The target was a HicB family antitoxin from an Erysipelotrichaceae bacterium, possibly a single domain of that protein. Its binding site spanned a helix, neighbouring strands and loops.

Target sequence: MNYPMRLYTVETVEGPEWIAEFVDIFGCVGGGNTAKGALEDALINLEYYLGFVKERGEDIPQPSDYNECNGKIALRLPKSMHRRLLKLSEDEGKSLNQLILDSFERKMGGNE

Starting binder, an 88-residue minibinder: MSEQDKQLMDLYVRKMYFYIEIFKPLGPNIPDLEKFLEFVKKLYEKAVKQYDSFSEEEKKEVEKRNPDFLEKLKELKEVYEELKKLLQ

The binder's first helix lay across target Phe26, Val29 and an aromatic patch of Tyr48, Tyr49 and Phe52. Its second helix reached target Ile44 and the stretch from Thr12 to Glu17. All structures and binding effects described here came from computation rather than experiment. Each variant was made from, and compared with, the best design so far. Residues are the binder's unless assigned to the target.

With Arg14 to Ile, Phe23 to Leu and Lys46 to Leu, the binder was predicted to grip the target more loosely. No reliable bound structure emerged. Arg14 and Lys46 had formed salt bridges with target Glu21 and Glu17, which hydrocarbon side chains cannot do, so lost charge pairing was a plausible cause.

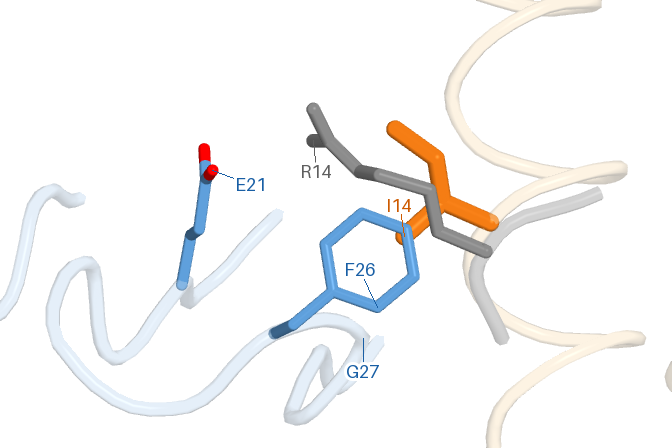
Arg14 to Ile near target Glu21, Phe26 and Gly27, with the old side chain gray, the new one orange and target residues blue. These views use one predicted model apiece and draw its polar contacts as dashes; the text counts only contacts that most of the models share.

Lys15 to Val, Ile30 to Val and Pro31 to Phe raised predicted binding greatly. Val15 kept the contact with target Val29 but gave up a salt bridge to target Asp41. Val30 settled against target Tyr48, while Phe31 reached target Glu47 and retained the backbone hydrogen bond to that tyrosine. Tyr19 gained a hydrogen bond to target Asn45, and Phe23 lost its contacts. Better overall seating may have outweighed the lost salt bridge, though no mutation could be credited alone. This became the best design so far.

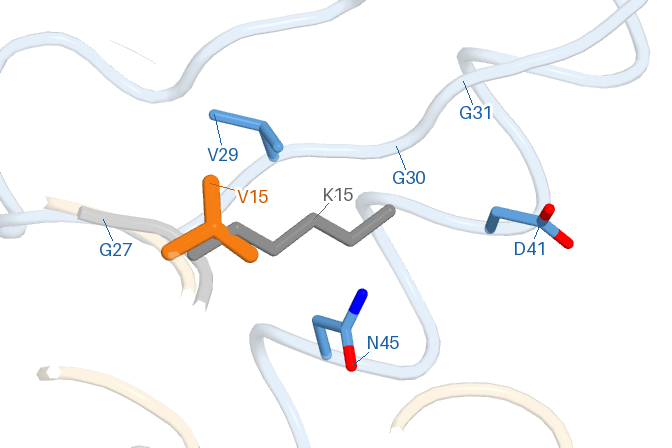
Lys15 to Val near target Val29, Asp41 and Asn45.

As a result of Leu11 to Ile, Val15 to Ser, Tyr19 to Lys and Lys49 to Arg, predicted affinity was lost. Ile11 only grazed target Ile19, and Ser15 only grazed target Val29. Lys19 added a salt bridge to target Asp41 and Arg49 preserved one to target Glu14, but these apparently did not offset the looser hydrophobic fit.

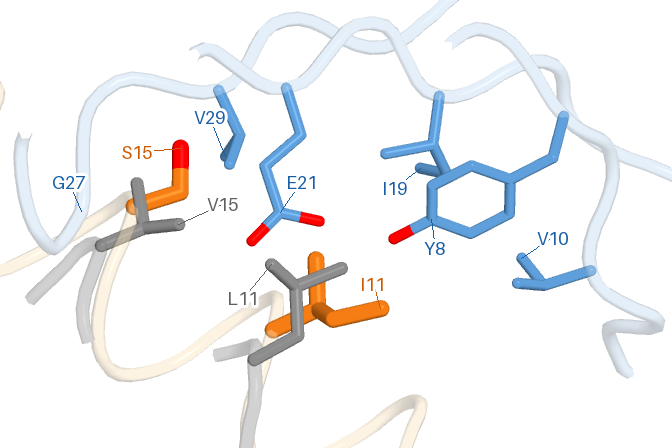
Leu11 to Ile and Val15 to Ser near target Val10, Ile19 and Val29.

The affinity prediction for Phe18 to Trp, Tyr19 to His, Leu26 to Asn and Lys35 to Gln was sharply down. The complex could not be modelled with confidence. Phe18 had nestled among target Gly27, Cys28, Asn45 and Tyr49, where tryptophan may have been too large. Polar Asn26 also seemed a poor substitute for leucine against target Phe52.

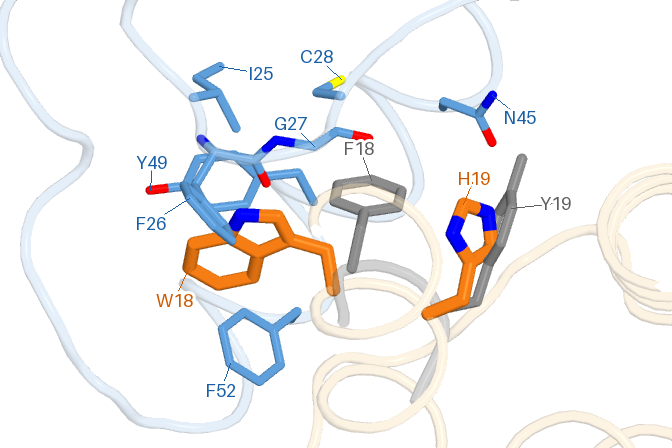
Phe18 to Trp and Tyr19 to His, laid onto the earlier design's pose, near target Cys28, Asn45 and Tyr49.

Once Leu11 to Val, Tyr12 to His, Leu26 to Pro and Phe36 to Met were introduced, the expected grip was far looser. The binder's placement was uncertain. Leu11, Leu26 and Phe36 had rested on target Ile19, Phe52 and Tyr48, respectively, and their replacements may have covered these hydrophobic surfaces less well.

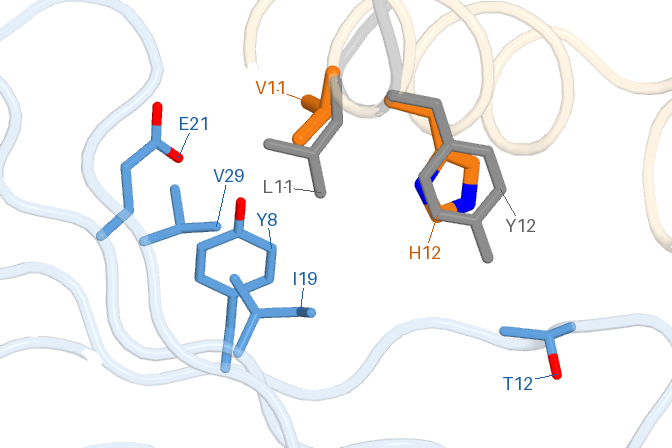
Leu11 to Val and Tyr12 to His, laid onto the earlier design's pose, near target Thr12, Ile19 and Val29.

Computed binding fell steeply with Leu11 to Ala, Tyr19 to Lys, Ile22 to Asp and Phe39 to Leu. No dependable complex was obtained. Asp22 put a charge where isoleucine had met target Tyr48 and Phe52, a likely penalty, and Leu39 removed a ring that had spanned target Asp41, Ile44, Asn45 and Tyr48.

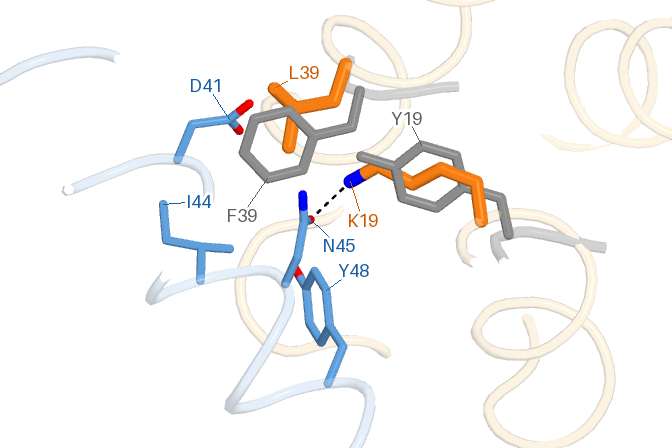
Phe39 to Leu and Tyr19 to Lys near target Asp41, Ile44, Asn45 and Tyr48.

Phe31 to Ile, Phe39 to Met, Lys46 to Arg and Gln50 to Glu cost much of the predicted affinity. Met39 no longer reached target Asn45 or Tyr48, and Ile31 lost target Glu47. Arg46 and Glu50 preserved their predecessors' contacts, although Glu50 added negative charge near an acidic stretch of the target. Reduced coverage of the target helix may have outweighed new polar contacts from Lys35 and Lys42.

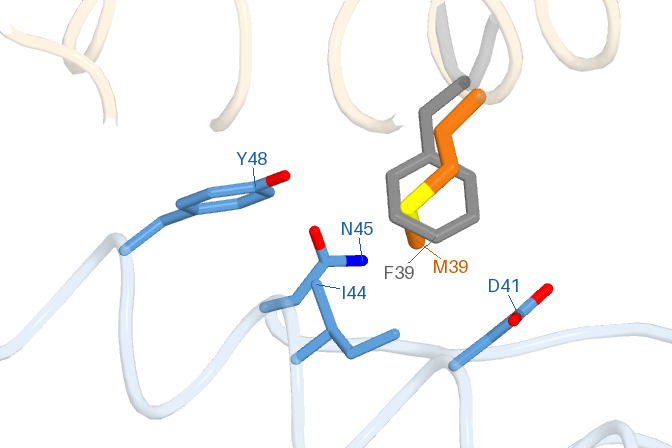
Phe39 to Met near target Asp41, Ile44, Asn45 and Tyr48.

For Gln4 to Lys, Glu21 to Asn and Leu43 to Val, the affinity prediction dropped markedly. The binding arrangement was unresolved. Gln4 and Glu21 had merely brushed target Glu11 and Phe52, and Leu43 had no stable contact, so the interface offered no explanation.

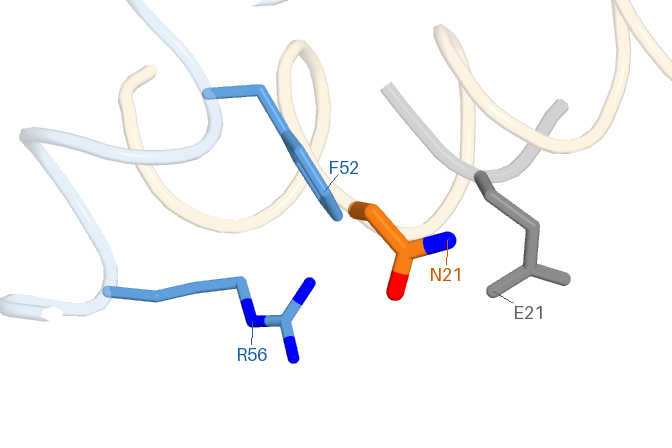
Glu21 to Asn, laid onto the earlier design's pose, near target Phe52 and Arg56.

With Phe18 to Gln, Tyr19 to Trp, Glu21 to Gln and Phe39 to Leu, the binder was expected to hold the target far more weakly. No trustworthy structure resulted. Both phenylalanines had made broad contacts with the target, and removing their rings together probably depleted the centre of the interface.

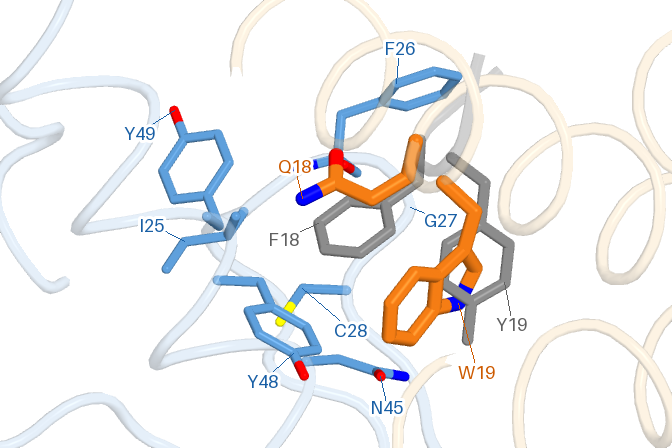
Phe18 to Gln and Tyr19 to Trp near target Cys28, Asn45, Tyr48 and Tyr49.

Modelled binding went up with Gln4 to Lys, Phe31 to Pro, Asp32 to Asn and Leu43 to Val. The restored Pro31 lay against target Tyr48, and positions 31 and 32 both kept their backbone hydrogen bonds to it. Lys4 and Val43 made no lasting contact. Elsewhere, Lys42 gained a hydrogen bond to the backbone of target Gly31, and Lys46 a salt bridge to target Glu14. A more positive binder may have suited this acidic surface. All four mutations were carried forward.

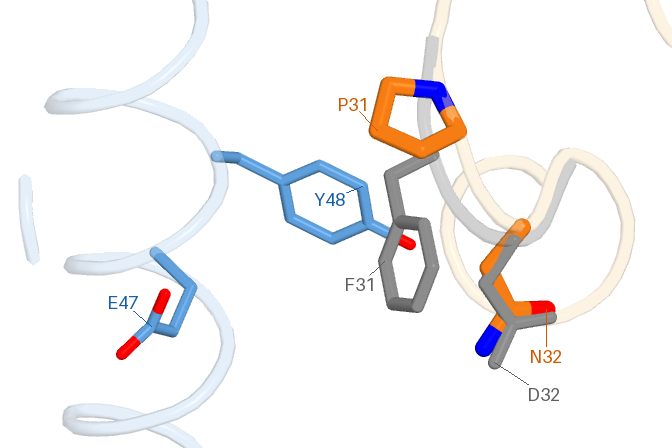
Phe31 to Pro and Asp32 to Asn near target Glu47 and Tyr48.

As a result of Glu21 to Asn and Asp52 to Asn, predicted affinity was gained. Where Glu21 had only skimmed target Phe52, Asn21 met target Ile60 and Pro61 and hydrogen-bonded to the proline's backbone, as a neutral amide is well suited to do. Tyr17 reached target Pro63, and Phe18 and Ile22 reached target Ile60, although Lys46 lost its bridge to target Glu14. Asn52 stayed off the interface, but its contribution was not separated. This became the best design so far. It contained all three mutations of the unfavorable Lys4, Asn21 and Val43 variant, suggesting that their effect depended on the surrounding sequence.

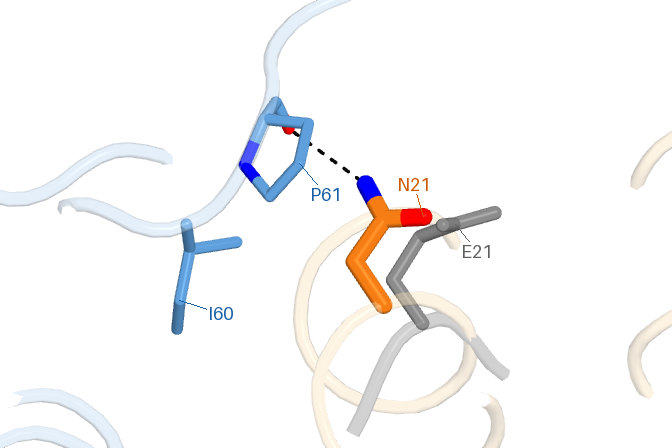
Glu21 to Asn near target Ile60 and Pro61.

The affinity prediction for Val15 to Ser, Leu26 to Phe and Lys42 to Met was down. Ser15 again made only glancing contact with target Val29, and Phe26 exchanged target Arg56 for Gly51. Met42 lost both the salt bridge to target Asp41 and the hydrogen bond to target Gly31. Several contacts with target Ile60 and Pro63 also disappeared, so the cost was probably shared.

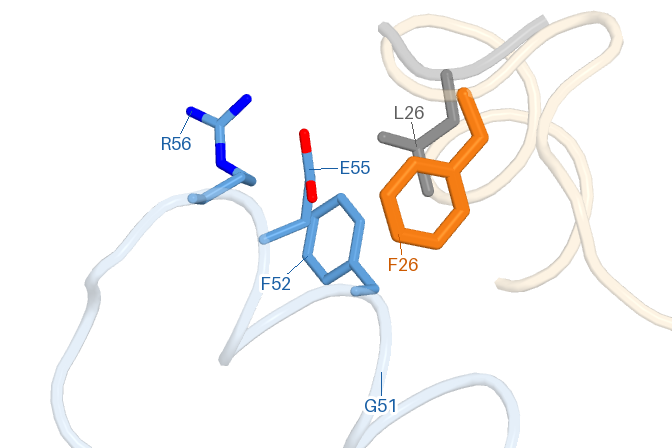
Leu26 to Phe near target Gly51, Phe52, Glu55 and Arg56.

Once Leu8 to Met, Lys42 to Arg and Gln50 to Glu were made, the predicted hold was much weaker. No convincing complex emerged. Leu8 had contacted target Val10 and Thr12, and Lys42 had bound target Asp41 and Gly31. Their replacements were conservative, leaving the size of the loss unexplained, although Glu50 may again have been repelled by nearby acidic target residues.

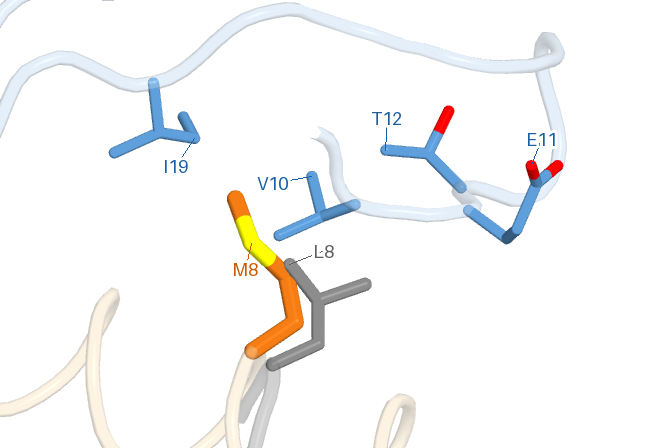
Leu8 to Met, laid onto the earlier design's pose, near target Val10, Thr12 and Ile19.

Computed binding declined greatly with Arg14 to Glu, Ile22 to Leu and Phe39 to Trp. Glu14 placed a negative charge beside target Glu21, presumably turning a salt bridge into repulsion. Leu22 lost target Ile60. Trp39 hydrogen-bonded to target Asp41 but no longer touched target Asn45.

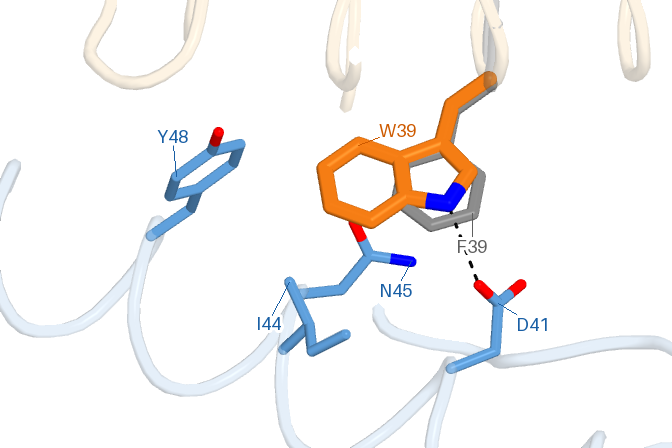
Phe39 to Trp, with the old binder laid onto the new pose, near target Asp41, Ile44, Asn45 and Tyr48.

Leu8 to Val, Phe18 to Tyr, Phe39 to Leu and Lys42 to Leu brought a large loss of predicted affinity. The bound position was not reliably defined. Tyr18 added a hydroxyl to a ring enclosed by target Cys28, Tyr49 and Ile60, possibly crowding it. Leu39 offered less surface, and Leu42 could not reproduce lysine's polar bonds.

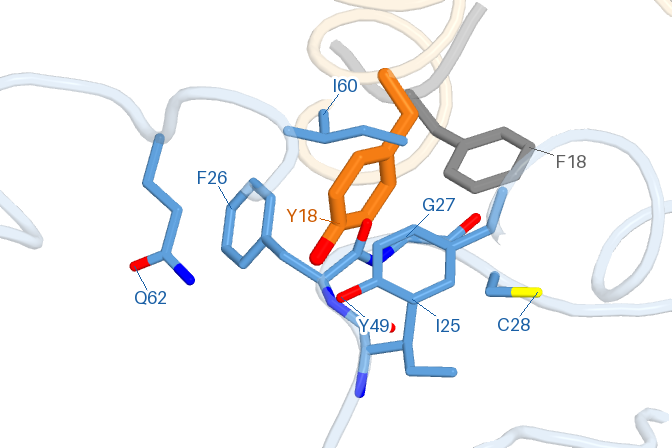
Phe18 to Tyr, laid onto the earlier design's pose, near target Cys28, Tyr49 and Ile60.

For Leu11 to Ala and Pro67 to Ala, the affinity prediction was far lower. No credible complex was found. Alanine was probably too short to replace Leu11 against target Ile19. Pro67 had no persistent target contact, but it may have shaped its own loop.

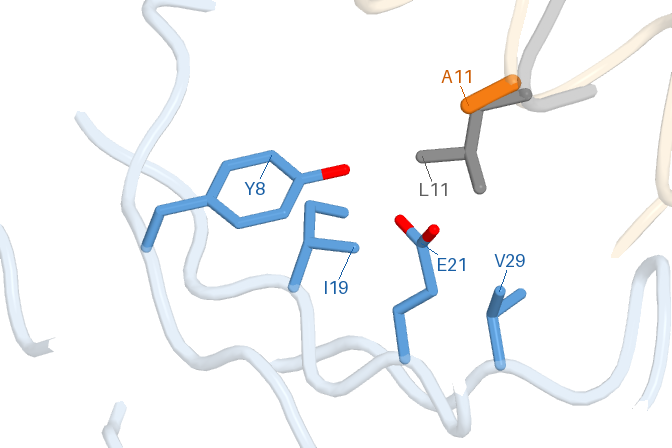
Leu11 to Ala near target Tyr8, Ile19 and Val29.

With Leu11 to Ala, Pro67 to Asp and Asp68 to Ser, the binder was predicted to grip far more loosely. Its placement again remained uncertain. Neither loop residue had engaged the target steadily, which pointed to the shortened side chain at position 11, although an effect on the binder's fold could not be excluded.

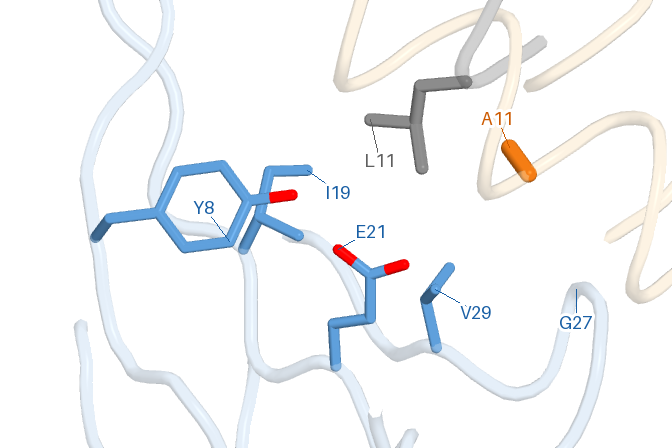
Leu11 to Ala, laid onto the earlier design's pose, near target Tyr8, Ile19, Glu21 and Val29.

The best design overall was the variant that added Glu21 to Asn and Asp52 to Asn. It also carried Gln4 to Lys, Lys15 to Val, Ile30 to Val, Asp32 to Asn and Leu43 to Val. Its interface was modelled with confidence, and it was predicted to bind far better than the starting design.

Final sequence: MSEKDKQLMDLYVRVMYFYINIFKPLGPNVPNLEKFLEFVKKVYEKAVKQYNSFSEEEKKEVEKRNPDFLEKLKELKEVYEELKKLLQ

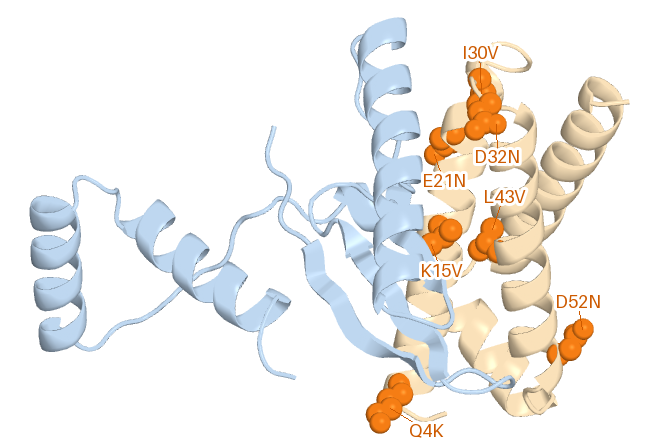
The final complex, with the target pale blue, the binder pale orange and side chains that differ from the start shown as orange spheres.

Although no mutation was tested alone, the predictions favored a closely fitted hydrophobic centre. Phe18 sat by target Cys28 and Tyr49, Phe39 along the target helix, and Ile22, Leu26, Val30 and Phe36 around target Tyr48 and Phe52. Leu8, Leu11 and Val15 covered the target's strands.

Around this centre, the predictions favored positive side chains at Arg14, Lys42, Lys46 and Lys49, facing target Glu21, Asp41, Glu17 and Glu14, respectively. Neutral hydrogen-bonding groups suited the other polar contacts: Tyr19 with target Asn45, Asn21 with the backbone of target Pro61, and Gln50 with that of target Val13. The changes to avoid, judging from the variants that carried them, were replacing Phe18 or Phe39, shortening Leu11, putting serine at position 15, removing the salt-bridging charges, and introducing acids at positions 14, 22 or 50.